# Shaping a minibinder against an Ecp2 domain protein

The target is an Ecp2 effector protein domain-containing protein from Nectriaceae.

Target sequence: MFKTILMALLATQGLCNATGSMRQARVLGRESPPQIDHFGWQAFTEYTGIDAKQYIESPAQGLPESFSCTKGEGPERLDCPAAISAWEGQVEDDHIHVNAGQCISATDGECRTVLCAPLGHLRIHIEEIIGRMWNPLSMRCVLGGYGGILQSEDSAFVIEMGRPL

Starting binder: MSRLEEYVEYMFEFYAKTGIEKGYRKLKKDLEEALEKVENGEIPKEEKKNDPEAKEKMKKAYKEVIEELDKVYEEYTQ

Modelled complex:
């Protein structure tokens, strides 16, 4: 009952971000916010096995958005809501900014979410990022026990969900 | 509250930003489409395409989430 009323209130924009963040911290036993890290696209390509040269040589050939599930054990799905909602603390005017060639990760428990801007500065509405983390990455990969990686149309950004390194 | 119920409530929270009924219908549709794809052998991980244990694990996960979503929504609409 309380959760149902809270869900209705969260459907109005004003309460979702603040209430969700506080509840995630307390329910998951987390006493501090999710860990946010910044790192280079090259490090991302090294641990994922993505060929960075393909991004330089053919990045704008109209490649459609795509995703795949990664090999190995996926993140703990029940830790992922906090790692996804952590991006709400990383916005400026409801947008996330990532410098060219950089990645940002958010980690909570055994779930790590990553956003990279391989080609240029990224300014993107947070709902475009969180939405893809829920669908297709969680919907098609994490729920099945796998990690996932998504490359946007024209490789403007890359999203990953996986276990912490 | 169970961790599965909590997980479903967070996913529903995202889907329901534009309306509770609309969010429920879309989330359920997306989950049912994903389950149908798994049942039809459309698993995003090619090397597991013919692994019946992986297929059943995925089907079970989707069915559990769908069932929990229906429970959450029914409680809300009381």

All structures and binding effects described here are computed predictions, not laboratory measurements.

## Helices 2 and 3 along target Met139 to Tyr146

The first variant changes binder glutamate 6 to leucine, leucine 27 to isoleucine and leucine 31 to lysine, and what it produces is much weaker predicted binding. No reliable bound arrangement emerges. Leu31 originally rests against target Met139, while the other two hardly reach the target, so a charge beside this nonpolar side chain is a plausible cause.

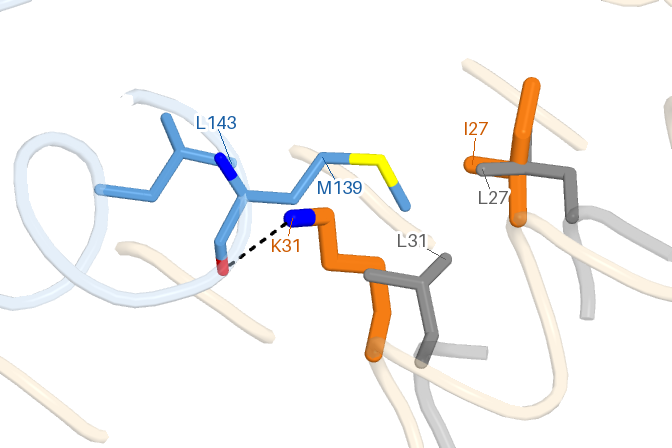
Leucine 31 to lysine and leucine 27 to isoleucine near target Met139 and Leu143, with old side chains gray, new ones orange and target residues blue. Each close-up shows one of several predicted models, with close polar atoms joined by dashes; the description keeps to bonds found in a majority of the models.

Per the model, mutating aspartate 30 to serine and leucine 31 to phenylalanine probably impairs recognition severely. Both positions still touch target Met139, and Ser30 keeps the hydrogen bond to target Asn135. However, the binder shifts, parting its Tyr15 from Asn135 and its Ala34 from Met139, perhaps to accommodate the larger ring.

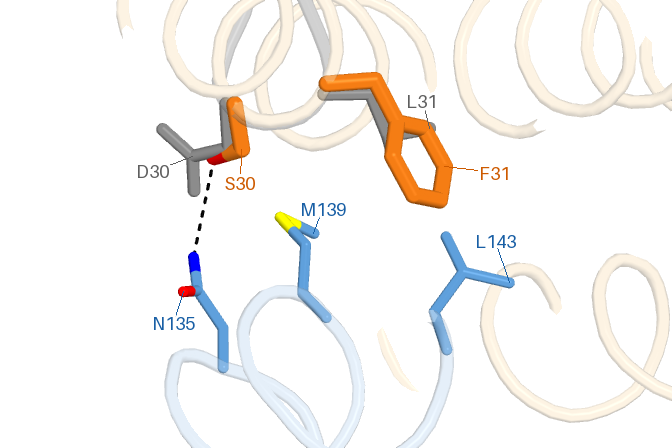
Aspartate 30 to serine and leucine 31 to phenylalanine, with target Asn135, Met139 and Leu143.

Changing glutamate 47 to aspartate and methionine 58 to glutamine leaves the modelled hold tighter than that of the starting binder. Met58 lies against target Gly144 and Tyr146, whereas the amide of Gln58 hydrogen-bonds to the Gly144 backbone. That bond may explain the gain, since position 47 only grazes target Lys71 either way. Both mutations are carried forward.

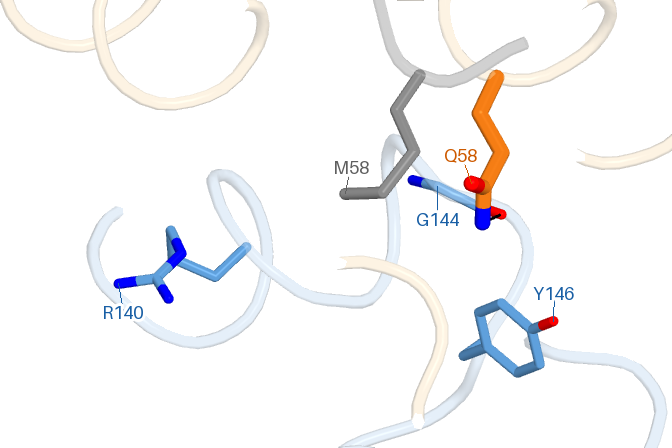
Methionine 58 to glutamine, with target Arg140, Gly144 and Tyr146.

## Helix 1 along target Leu78 and Trp134

What arginine 3 to glutamine and lysine 48 to arginine produce is a large drop in predicted binding. Arg3 forms a salt bridge with target Asp79 and a hydrogen bond to the backbone of target Leu78; Gln3 merely touches Leu78. A new bond from Arg48 to the backbone of target Gly72 apparently cannot compensate.

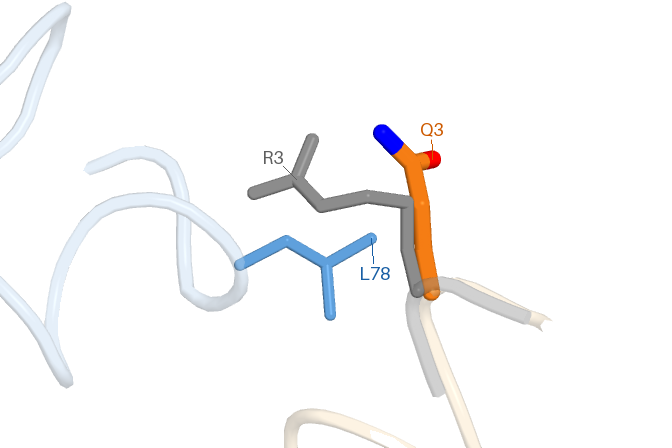
Arginine 3 to glutamine beside target Leu78, with the old binder laid onto the new pose.

Recognition probably suffers greatly, in the model, on mutating arginine 3 to methionine, aspartate 30 to threonine and isoleucine 43 to glutamate. Position 3 again loses its polar bonds, Glu43 leaves target Arg140, and neither Thr30 nor binder Tyr15 bonds to target Asn135. Any of these losses could contribute.

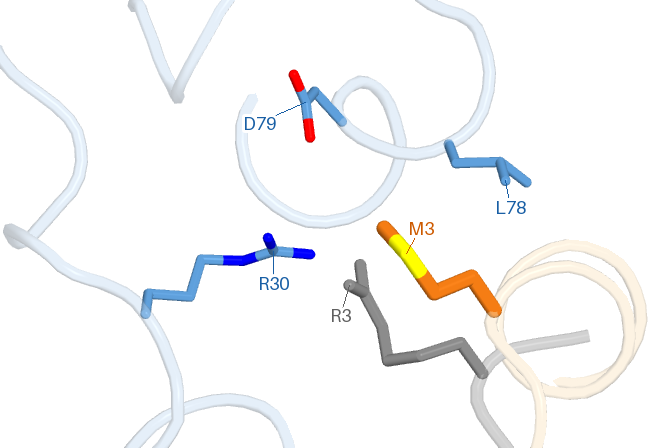
Arginine 3 to methionine, with target Arg30, Leu78 and Asp79.

Mutating tyrosine 10 to threonine, phenylalanine 14 to tryptophan and lysine 63 to glutamate makes the predicted hold tighter than in the best design so far. Thr10 stays against target Pro81 and Trp134 and adds a hydrogen bond to target Arg23. The broader ring of Trp14 covers target Ile130, Gly131 and Trp134 as before and also reaches Glu127. Position 63 makes no lasting contact, so the helix 1 changes are the likelier contributors. All three are kept.

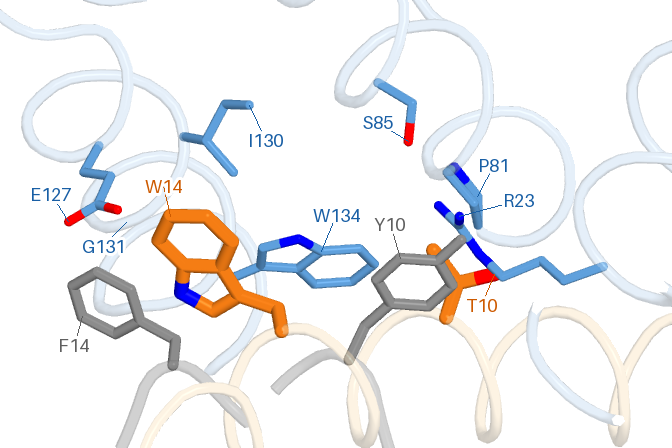
Tyrosine 10 to threonine and phenylalanine 14 to tryptophan, with target Arg23, Pro81, Glu127 and Trp134.

Glutamate 6 to arginine with methionine 11 to arginine produces far weaker computed binding. Arg11 retains contact with target Trp134 and even bonds to its backbone, but Arg6 brings a positive charge near target Arg30. Repulsion may help drive the accompanying shift, in which binder Arg3 loses its hydrogen bond to target Leu78.

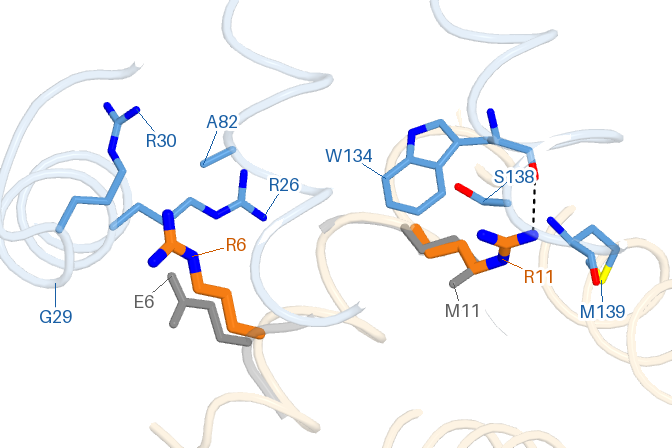
Methionine 11 to arginine and glutamate 6 to arginine, with target Arg30, Trp134 and Met139.

According to the model, arginine 3 to glutamate with glutamate 46 to tyrosine probably impairs recognition. Tyr46 extends the loop's contact from target Lys71 to Thr70. Glu3, however, forfeits the arginine's polar bonds, and an acid is presumably a poor partner for target Asp79.

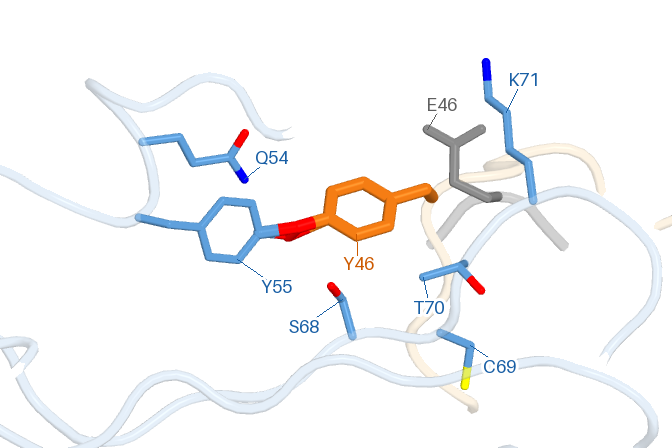
Glutamate 46 to tyrosine, with target Cys69, Thr70 and Lys71.

## Helix 2, the following loop and the peripheral salt bridges

Changing glutamate 6 to methionine, leucine 31 to valine and alanine 34 to valine leaves the expected hold looser. Met6 has no stable partner, and both valines touch target Met139 as their predecessors do. The binder shifts, its Pro44 leaving target Cys69 and its Tyr62 reaching target Gly144. These contacts offer no clear explanation, although valine is generally less favorable in helices than leucine or alanine.

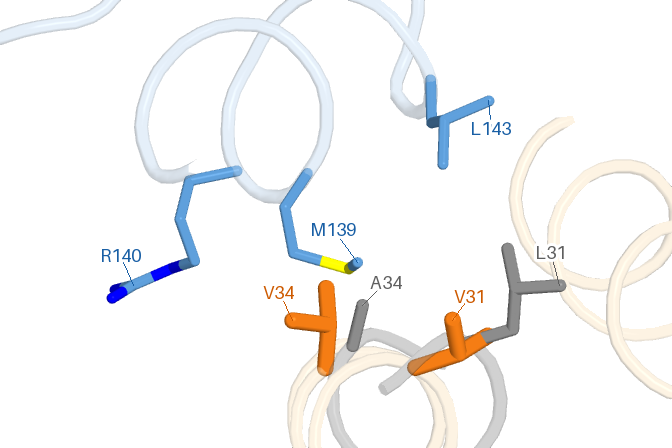
Alanine 34 to valine and leucine 31 to valine, with target Met139, Arg140 and Leu143.

What leucine 31 to valine and proline 44 to leucine produce is essentially unaltered predicted binding, and neither is adopted. Val31 still meets target Met139. Leu44 gives up target Cys69, but binder Lys45 now bonds to Cys69 and target Tyr146, possibly offsetting losses nearby. Valine at position 31 thus seems tolerable.

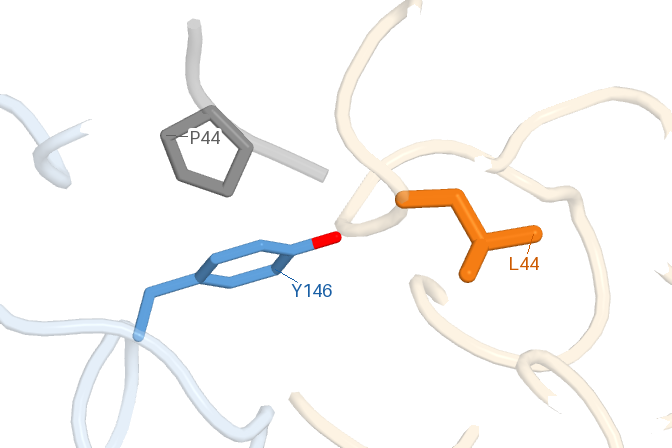
Proline 44 to leucine beside target Tyr146, with the old binder laid onto the new pose.

In the model, glutamate 13 to serine, glutamate 46 to aspartate and glutamate 64 to glycine probably leave recognition intact. Positions 13 and 64 lose salt bridges to target Arg23 and Arg77, respectively, and position 46 releases target Lys71. These contacts appear dispensable, perhaps because water competes for charged groups. The best design so far stands.

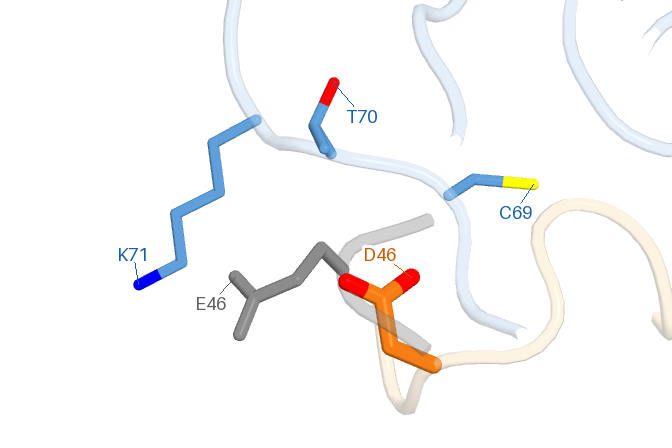
Glutamate 46 to aspartate, with target Cys69, Thr70 and Lys71.

## Helices 1 and 3 around target Leu143 and Glu127

Mutating arginine 3 to tyrosine and valine 65 to asparagine leaves the predicted hold far looser. With no trustworthy complex to inspect, the cause is uncertain. The variant both removes the charge that pairs with target Asp79 and puts a polar amide where Val65 meets target Leu143.

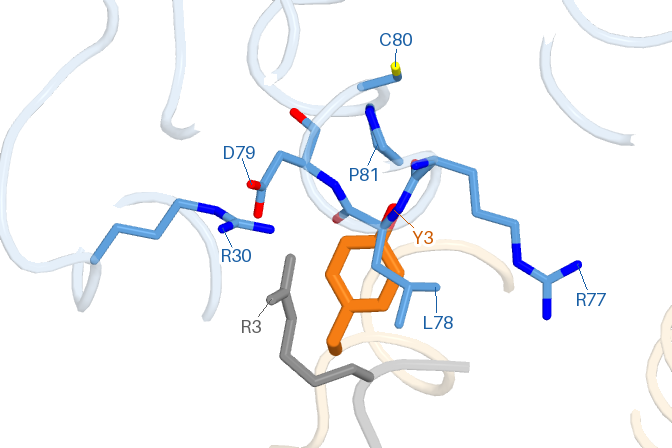
Arginine 3 to tyrosine near target Leu78 and Asp79, with the variant laid onto the earlier design's pose.

Glutamate 42 to arginine with valine 65 to tryptophan produces much weaker modelled binding. Position 42 loses its backbone hydrogen bond to target Arg140. Trp65 still touches target Leu143, but its bulk may cause the shift that separates binder Tyr7 from target Arg77 and binder Gln58 from target Tyr146.

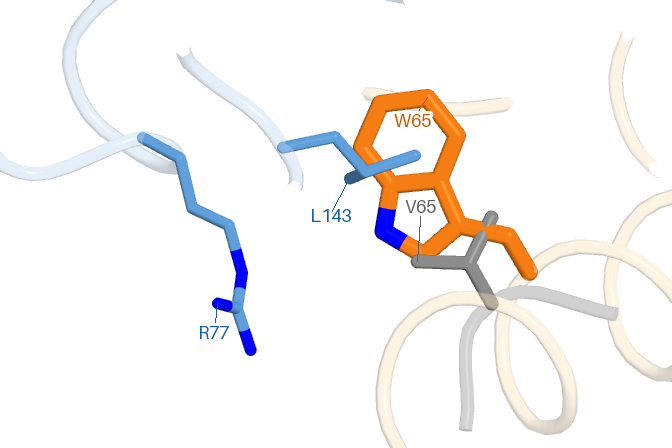
Valine 65 to tryptophan, with target Arg77 and Leu143.

Per the model, glutamate 13 to tryptophan, lysine 17 to histidine and proline 44 to histidine probably impair recognition. The salt bridge to target Arg23, a glancing contact with target Glu127 and the packing against target Cys69 all disappear. Earlier variants tolerate losing the Arg23 or Cys69 contact, so the difference may be that little replaces them here.

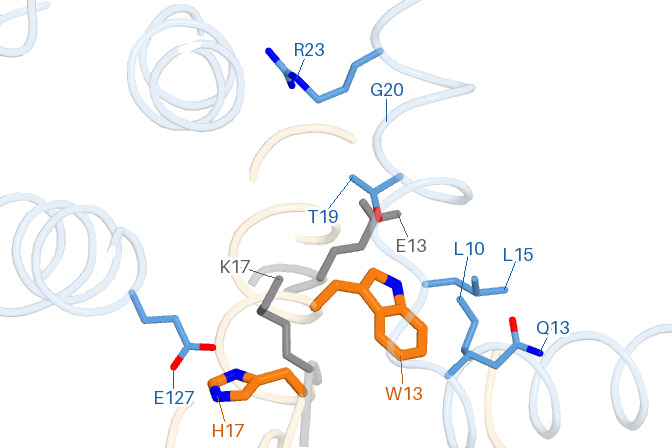
Glutamate 13 to tryptophan and lysine 17 to histidine, with target Arg23 and Glu127.

Changing tyrosine 7 to phenylalanine and lysine 37 to methionine tightens the predicted hold relative to the best design so far. Phe7 keeps the ring's contacts with target Arg77, Leu78, Pro81 and Trp134 and also touches Leu143. Met37 lies against target Arg140 without the lysine's like charge. Better nonpolar packing and relief of repulsion may both help, and both mutations are retained.

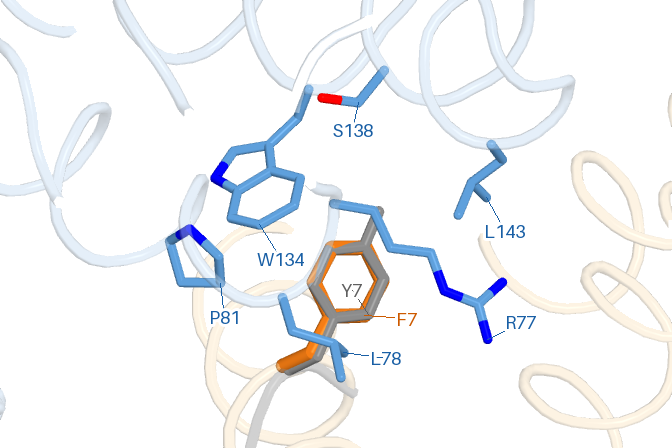
Tyrosine 7 to phenylalanine, with target Arg77, Leu78, Pro81, Trp134 and Leu143.

What arginine 3 to valine and phenylalanine 7 to methionine produce is about the same computed binding, so the pair is not adopted. Val3 keeps only the packing against target Leu78, and Met7 loses target Trp134. Meanwhile binder Leu4, Met11 and Tyr15 gain contacts with target Leu78, Leu143 and Met139, respectively. Added packing can apparently stand in for the polar bonds of Arg3.

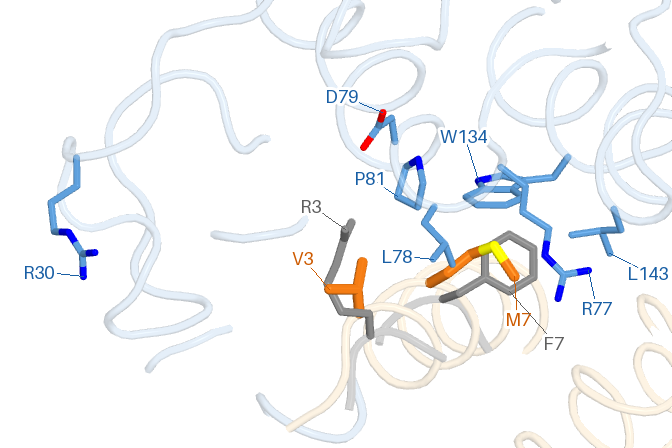
Phenylalanine 7 to methionine and arginine 3 to valine, with target Leu78, Asp79, Trp134 and Leu143.

## The whole interface

The best design overall is the variant that introduces Phe7 and Met37, which also inherits Thr10, Trp14, Asp47, Gln58 and Glu63. It is predicted to bind far better than the starting binder.

Final sequence: MSRLEEFVETMFEWYAKTGIEKGYRKLKKDLEEALEMVENGEIPKEDKKNDPEAKEKQKKAYEEVIEELDKVYEEYTQ

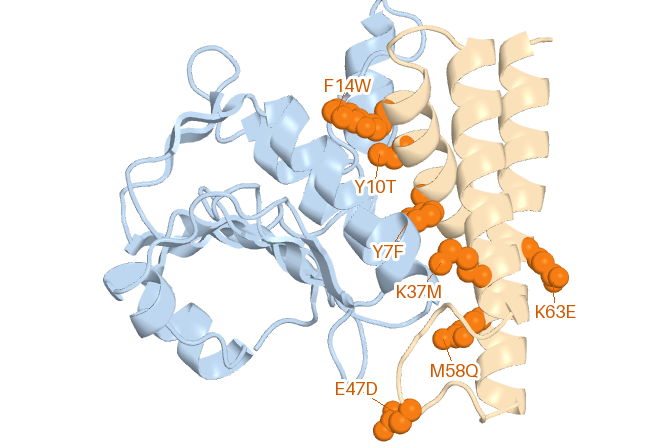
The final complex, with the target pale blue, the binder pale orange and side chains that differ from the start as orange spheres.

The predictions favor a largely nonpolar face on helix 1, spanning target Leu78, Pro81, Ile130 and Trp134. Binder Phe7, Thr10, Met11 and the broad ring of Trp14 supply it. Arg3 adds bonds to target Leu78 and Asp79. Most variants that replace it fare worse, though all carry other mutations and the one with Val3 holds level.

On the other helices, the predictions favor modest aliphatic side chains at binder positions 31 and 65, and an uncharged residue at 37 beside target Arg140. Hydrogen bonds complete the surface, from binder Tyr15 and Asp30 to target Asn135 and from binder Gln58 to the backbone of target Gly144. The salt bridges from binder positions 13 and 64 seem optional.

Judging from mutations made in combination, the features to avoid are charge or a large ring at binder position 31, a polar or bulky residue at 65, and added positive charge near target Arg30.